Mutating a minibinder against a BrnT family toxin

The binder covered a patch of a bacterial BrnT family toxin where phenylalanine and tyrosine rings and a cysteine lay among charged side chains, largely on loops and helices. The starting design, a 92-residue minibinder, met this surface mainly through its fourth helix, with additional contacts from its first and third.

Target sequence: MELVFEWDPEKERENIEKHGVDFEAAERIFFDYCRMERYDDDSSEDEDRWQTMGEFDDVLFVVFTERGNAIRIISARIAEPFERRIYYGNSETHGWQRVNP

Starting binder sequence: MLRFSEYLAAVEGGRKREILARMRREMEASVAELEPSERERVRNVVEAGERLIEKIARDERPAREDLYELYSIYVHLIGFAEFAAEERAARQ

The two are predicted to dock like this:
Amino acid sequence: MELVFEWDPEKERENIEKHGVDFEAAERIFFDYCRMERYDDDSSEDEDRWQTMGEFDDVLFVVFTERGNAIRIISARIAEPFERRIYYGNSETHGWQRVNP
Amino acid sequence: MLRFSEYLAAVEGGRKREILARMRREMEASVAELEPSERERVRNVVEAGERLIEKIARDERPAREDLYELYSIYVHLIGFAEFAAEERAARQ
């Protein structure tokens, strides 16, 4: 099945201003075989949010939600050093799970 | 390291066999730098990369998803080898 992506262009603009990352870059990490994800329990919204880390150029930290068969990108930034250590290290720490264990 | 655009151009330009062989060599070189425990951490990634290389080589029109996945494995193995070397140096 082909992945479908969506996002709010205004949110993307804000994200570029804050983090220097556009959502097309965030989209690419979803093809990272080694991508990892974690449910965001702290969200108080009506929809489920997920955190994910993946690499295509840089290791990115991306927040997303699922809408039907689409992935809605909410925010994206370069992973911090401790997050990169998690990404390359043991994936089953702090609630993180590889999408392909 | 091979850029994504160069990789896609080679596949679309009839140089698929050449570019896959280069990627395999660079991935193998990165894995060869790893200590046994580090190599075990990426065993499944290496195996997935080998399967994707074989699949892409035989597919007349490789799927976009396969091309992207292989590239991500290639980048990951290089990045992991660099990360592992940094971690070893930090423990000295």

All structures and binding effects described here were computed, and none was measured. Each round mutated the current lead, the best design up to that point, beginning with the starting sequence. All mutations were in the binder.

1. In the His76Val and Gly79Trp variant, the predicted bond with the target was far weaker than in the starting design. On binder helix 4, His76 had rested against target Cys34, Tyr87 and Tyr88 and hydrogen-bonded to Tyr87. Valine touched only target Glu55 and Tyr87, while the tryptophan lay against Tyr88. Binder Ser72 also lost its hydrogen bonds to the target backbone. Neither mutation could be blamed alone.

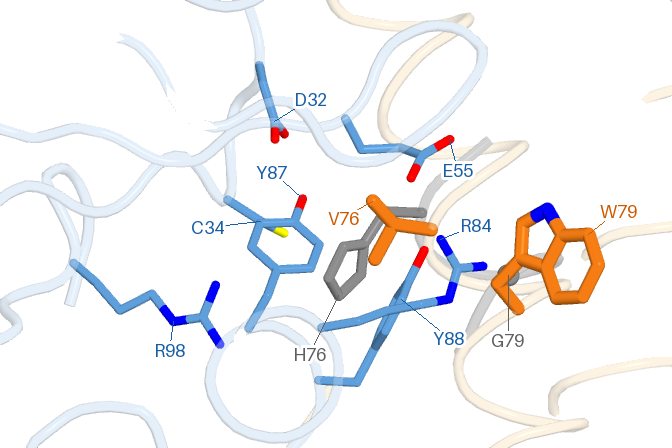
His76Val and Gly79Trp, with old side chains in gray, new ones in orange, and target residues including Cys34, Tyr87 and Tyr88 in blue. The close-ups each come from a single predicted structure, whose polar contacts are dashed; the discussion ignores those that don't recur across predictions.

2. The modelled grip of the His76Ser and Phe80Tyr variant loosened greatly. Serine kept the hydrogen bond to target Tyr87 but gave up histidine's packing, while either ring at binder position 80 met target Tyr88. This suggested that the hydrogen bond could not substitute for bulk at position 76, although the added tyrosine hydroxyl may also have cost something.

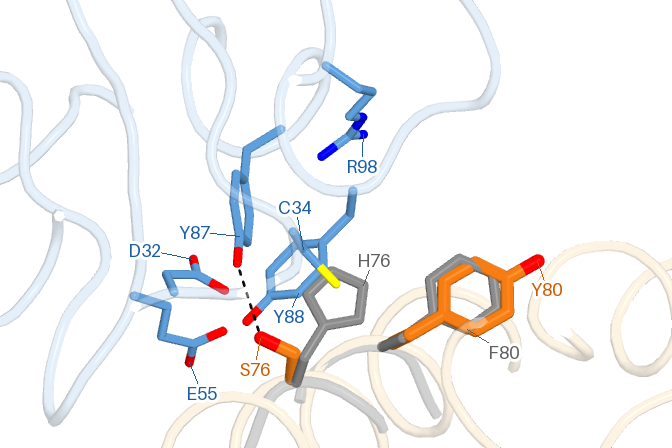
His76Ser and Phe80Tyr beside target Cys34, Tyr87 and Tyr88.

3. As a result of His76Glu, much predicted affinity was lost. The variant could not be placed reliably on the target, so its contacts were unknown. A carboxylate was probably a poor replacement for a ring nestled among target Cys34, Tyr87 and Tyr88, with acidic Glu55 nearby.

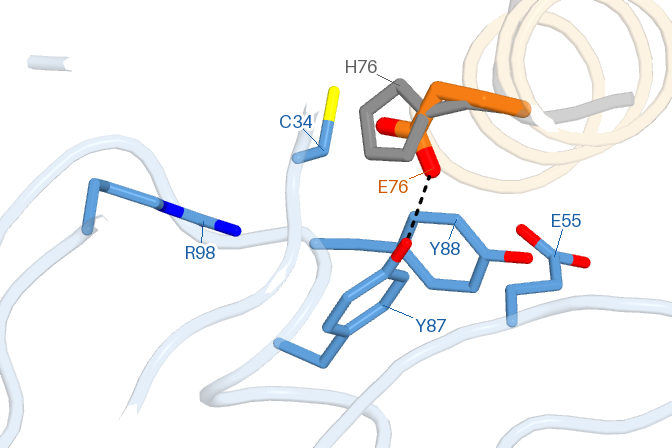
His76Glu with target Cys34, Glu55, Tyr87 and Tyr88.

4. Relative to the current lead, Ser72Leu with Phe83Val greatly weakened the computed association, and no dependable binding arrangement emerged. Binder Ser72 had hydrogen-bonded to the backbone of target Phe31 and Tyr33, while binder Phe83, farther along helix 4, had leaned on target Arg85 and Tyr88. Leucine lacks a hydroxyl and may have crowded that backbone, but its effect was not separated from valine's.

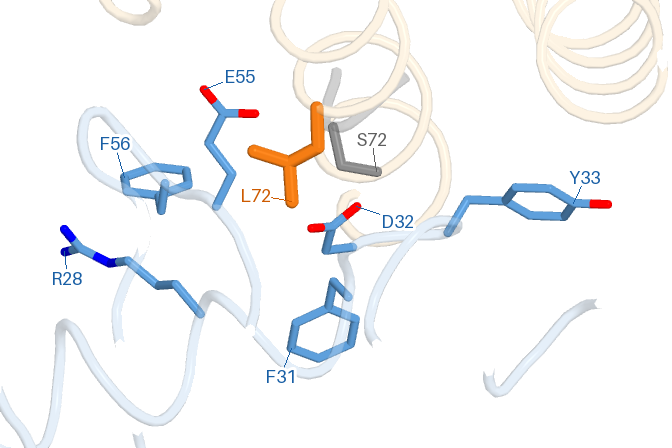
Ser72Leu with target Phe31, Asp32 and Tyr33.

5. In the Val45Trp and Ala48Phe variant, binding was predicted to be weaker than in the current lead. On binder helix 3, tryptophan kept valine's contact with target Cys34 and added Tyr33 and Arg98, while phenylalanine met target Tyr33 as alanine had. Binder Ser72 lost its hydrogen bond to target Phe31, perhaps a sign that the larger residues had shifted the binder.

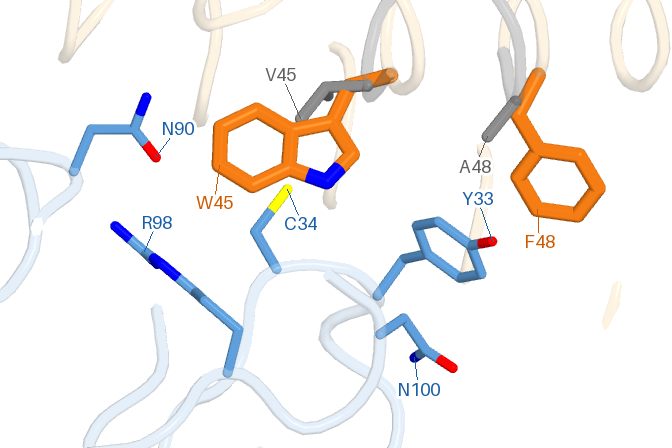
Val45Trp and Ala48Phe near target Tyr33, Cys34 and Arg98.

6. The predicted grip of the Phe83Trp variant neither tightened nor loosened appreciably. The larger ring stayed on target Tyr88 and exchanged contact with Arg85 for Gly89, apparently an even trade. The starting design remained the current lead.

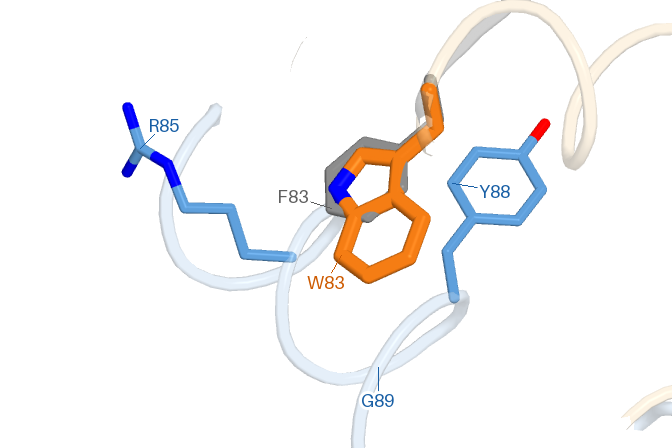
Phe83Trp beside target Arg85, Tyr88 and Gly89.

7. As a result of Glu65Gln and Glu69Gln, predicted affinity was gained, and both were carried forward. Early in binder helix 4, Glu65 had placed its negative charge near target Glu2; glutamine removed that charge and still rested on target Phe31. Binder Glu69 had lain against target Tyr33, whereas glutamine only grazed Phe31 and Tyr33. Binder Arg64 gained a salt bridge to target Glu27. Relief of repulsion was a plausible cause, though neither mutation was tested alone.

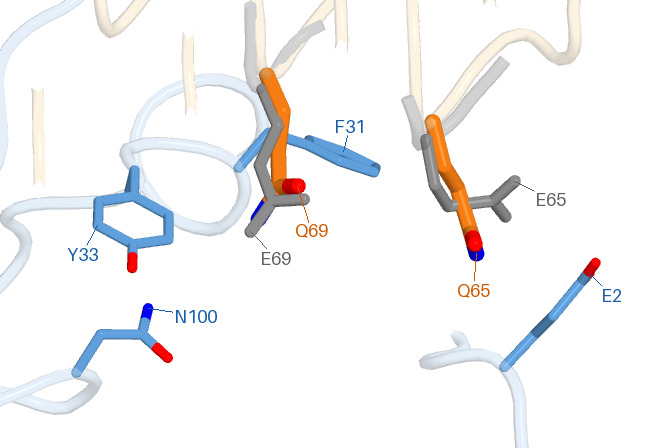
Glu65Gln and Glu69Gln with target Glu2, Phe31 and Tyr33.

8. Relative to the new lead, Tyr68Trp with Gln69Arg weakened the modelled association. Tryptophan retained tyrosine's contacts with target Phe31 and Phe56 and reached Arg28, and the new arginine settled against target Tyr33. However, binder Arg64 lost its salt bridge to target Glu27 and its contact with Phe31, and binder Ser72 parted from target Phe56. The added bulk may have cost more nearby than it supplied.

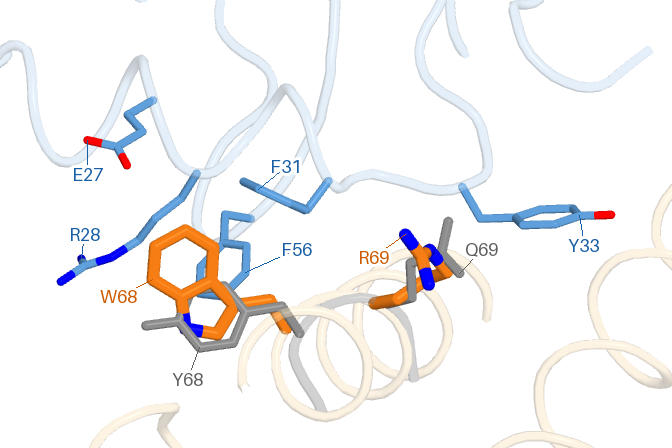
Tyr68Trp and Gln69Arg with target Glu27, Arg28, Phe31, Tyr33 and Phe56.

9. In the Ser72Gly variant, the computed bond with the target was far weaker than in the current lead. Serine had hydrogen-bonded to the backbone of target Phe31 and Tyr33 and fitted against Asp32 and Phe56. Glycine kept only a faint touch on target Asp32. The lost interactions probably explained the drop, perhaps compounded by glycine's tendency to destabilize helices.

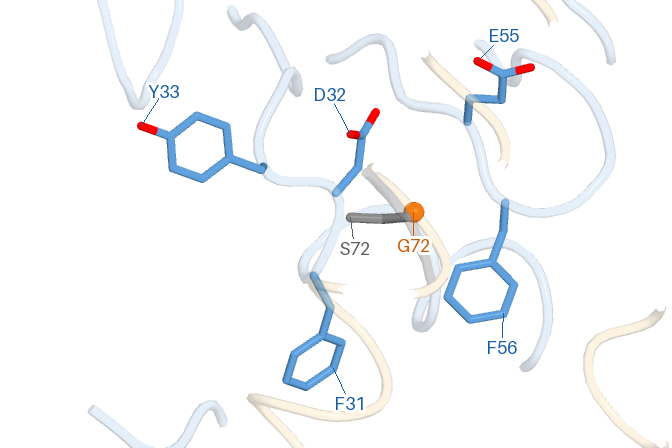
Ser72Gly beside target Phe31, Asp32, Tyr33 and Phe56.

10. The predicted grip of the Val75Arg and Phe83Leu variant loosened. Midway along helix 4, arginine kept valine's contact with target Glu55, hydrogen-bonded to the backbone of Phe56 and Asp57, and formed a salt bridge with Asp57. Leucine preserved the contacts with target Arg85 and Tyr88. Elsewhere, binder Arg64 left target Phe31, and binder Glu86 lost its salt bridge to target Arg84. The new polar bonds may not have repaid these losses and the cost of stripping water from arginine.

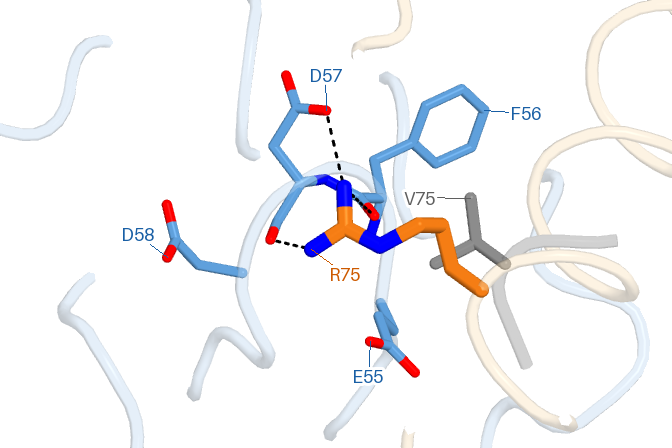
Val75Arg with target Glu55, Phe56, Asp57 and Asp58.

11. As a result of Gln69Leu and Phe83Ile, a large share of the computed affinity was lost. Leucine made fuller contact with target Tyr33 than glutamine had, but isoleucine held target Tyr88 without Arg85. Binder Arg41 lost its hydrogen bond to the target Tyr88 backbone, and binder Arg64 let go of target Glu27 and Phe31. Both ends of the interface seemed disturbed, and either mutation could have contributed.

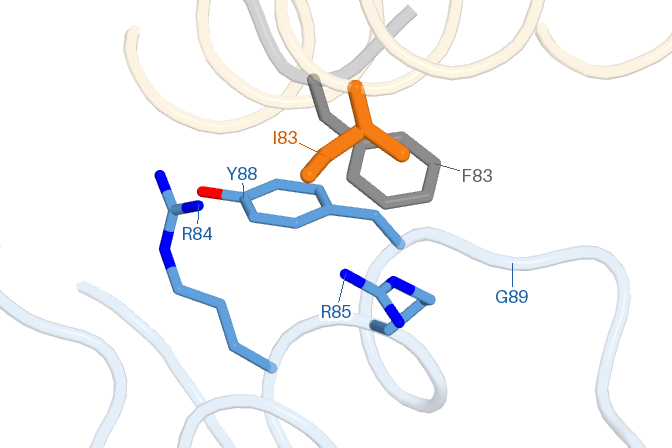
Phe83Ile near target Arg84, Arg85, Tyr88 and Gly89.

12. Relative to the current lead, Val75Ala weakened the predicted association. Valine had sat against target Glu55, whereas alanine scarcely reached Glu55 or Phe56. Together with round 10, this suggested that a medium-sized nonpolar side chain suited the position, despite its acidic neighbor on the target.

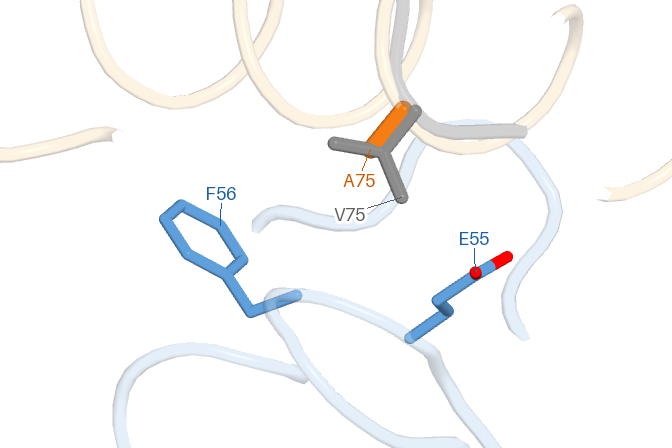
Val75Ala beside target Glu55 and Phe56.

13. In the His76Phe variant, the modelled bond with the target was stronger than in the current lead, and the mutation was kept. Phenylalanine retained the contacts with target Cys34, Tyr87 and Tyr88 without histidine's hydrogen bond, and binder Phe83 reached target Gly89. The gain came despite other losses, including the hydrogen bond from binder Ser72 to target Phe31. As rounds 1 to 3 had hinted, a ring filling this site seemed to matter more than polarity.

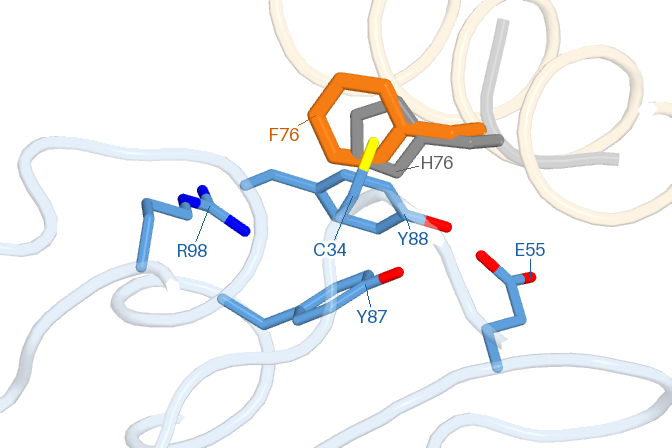
His76Phe with target Cys34, Tyr87 and Tyr88.

14. The computed grip of the Gly79Arg variant was about as tight as that of the new lead. Glycine had only brushed target Tyr88; arginine lay against it and formed a salt bridge with target Glu55. Desolvating and immobilizing a long side chain may have offset those contacts. The mutation was not kept.

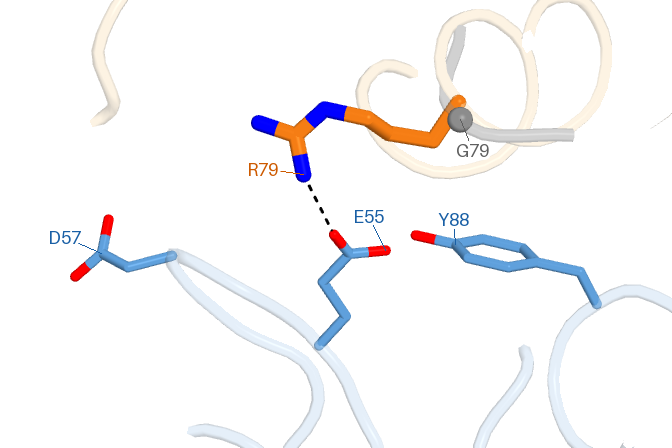
Gly79Arg near target Glu55, Asp57 and Tyr88.

15. With Leu2Ile and Phe83Leu, predicted affinity was essentially neither gained nor lost, and the lead stood. Binder position 2, in a loop, had no lasting target contact with either residue. Binder Leu83 held target Arg85 and Tyr88 but no longer Gly89, which also lost its backbone hydrogen bond from binder Arg41. Binder Gln69 gained contact with target Tyr33, possibly compensating.

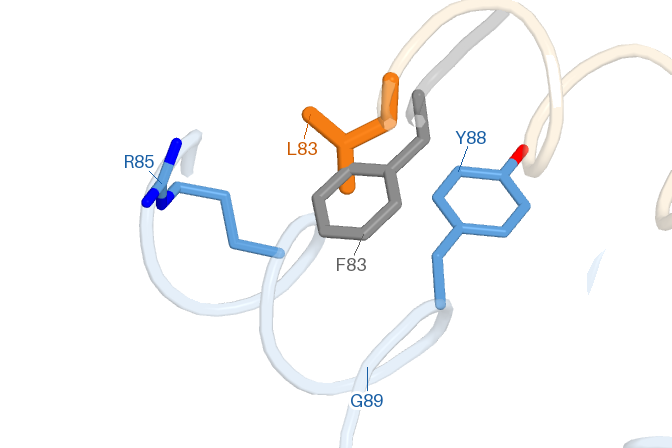
Phe83Leu beside target Arg85, Tyr88 and Gly89.

16. Relative to the current lead, Asp59Glu with Gly79Arg did not appreciably alter the modelled association, and neither was kept. Binder loop position 59 made no persistent contact before or after. Arginine again engaged target Glu55 and Tyr88, with no more apparent benefit than in round 14.

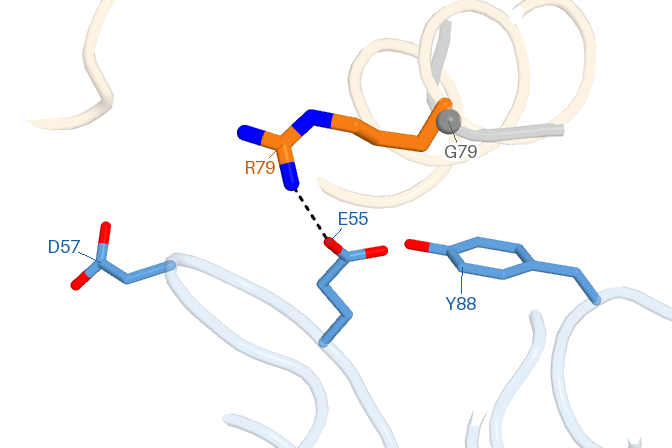
Gly79Arg with target Glu55, Asp57 and Tyr88.

17. In the Phe83Leu variant, predicted binding was about as strong as in the current lead, which was retained. The contact changes repeated those of round 15, with target Arg85 and Tyr88 held and Gly89 released. This tolerance pointed to Val75Arg as the likelier liability in round 10, although that round used an earlier lead.

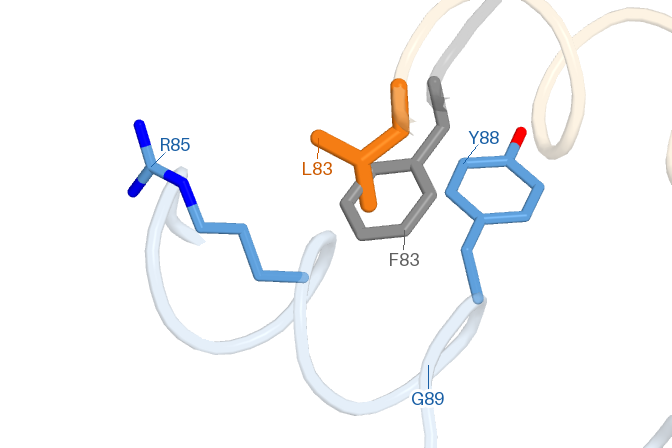
Phe83Leu with target Arg85, Tyr88 and Gly89.

18. The modelled grip of the Gln65Ser variant neither tightened nor loosened noticeably, so glutamine stayed. Serine touched target Phe31 as glutamine had. The similar showing of two neutral residues fitted the idea that lacking a negative charge mattered more here than side-chain length.

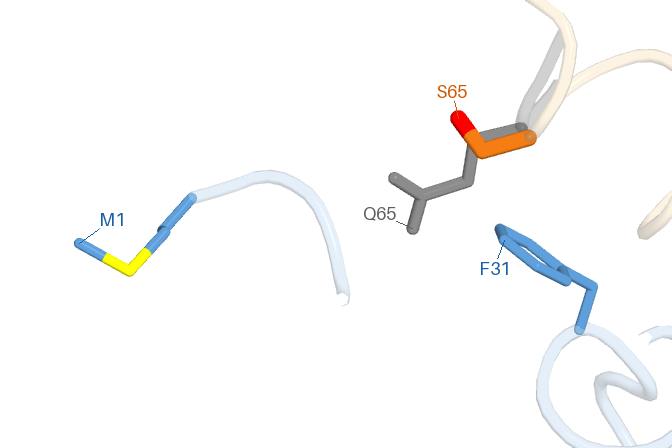
Gln65Ser near target Met1 and Phe31.

19. As a result of Ile73Asn and Phe83Leu, predicted affinity fell sharply. On binder helix 4, Ile73 had pressed against target Tyr33, which asparagine hardly reached, while the leucine again met target Arg85 and Tyr88. Because Phe83Leu alone had made little difference to this same lead, the loss was attributable to Ile73Asn, probably through removal of nonpolar cover from the tyrosine ring.

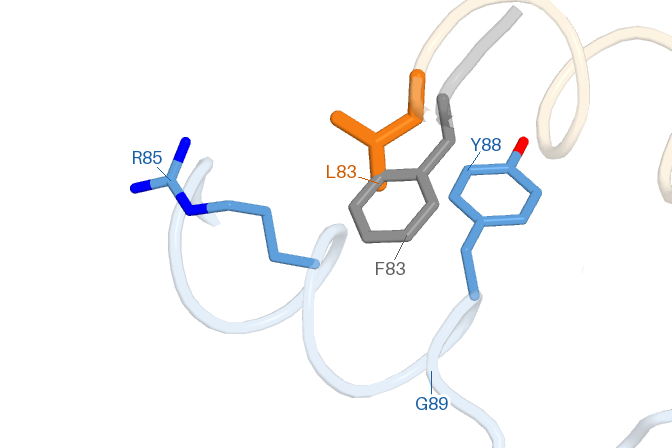
Phe83Leu alongside target Arg85, Tyr88 and Gly89.

The best design overall came from round 13 and carried Glu65Gln, Glu69Gln and His76Phe. It was predicted to bind better than the starting design, and its interface was modelled with confidence.

Final binder sequence: MLRFSEYLAAVEGGRKREILARMRREMEASVAELEPSERERVRNVVEAGERLIEKIARDERPARQDLYQLYSIYVFLIGFAEFAAEERAARQ

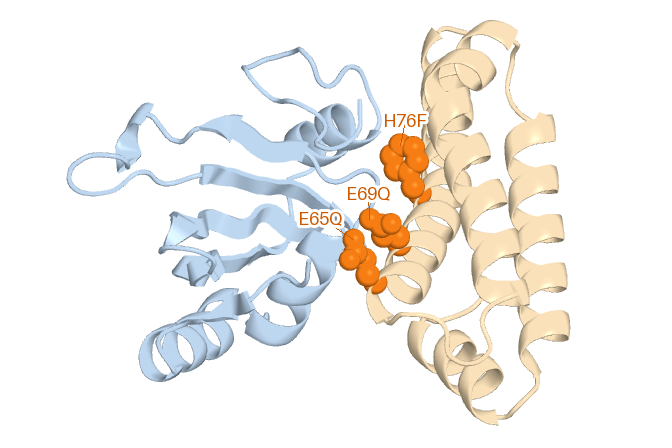
The whole final complex, with the target in pale blue, the binder in pale orange, and the side chains changed by Glu65Gln, Glu69Gln and His76Phe as orange spheres.

The predictions favored an interface carried by the middle of binder helix 4. Position 76 did best with a nonpolar aromatic ring against target Cys34, Tyr87 and Tyr88. Binder position 72 called for a small hydrogen-bonding serine at the backbone of target Tyr33, and binder positions 73 and 75 for aliphatic side chains, isoleucine on target Tyr33 and valine on target Glu55. Around these, binder Phe4, Tyr68 and Tyr71 covered target Phe56, and binder Phe80 met target Tyr88, though none was mutated alone. Binder position 83 accepted phenylalanine, tryptophan or leucine, and neutral polar residues at 65 and 69 were preferred to the pair of glutamates.

The predictions argued against an acid at binder position 76, glycine at 72, asparagine at 73, and alanine or probably arginine at 75. Paired mutations also cast doubt, less directly, on small residues at 76, beta-branched ones at 83, leucine or arginine at 69, and extra bulk at 45, 48, 68 and 72. Added contacts, even salt bridges, did not by themselves improve predicted binding, which seemed to depend more on a close fit to the target's aromatic patch and on keeping like charges apart.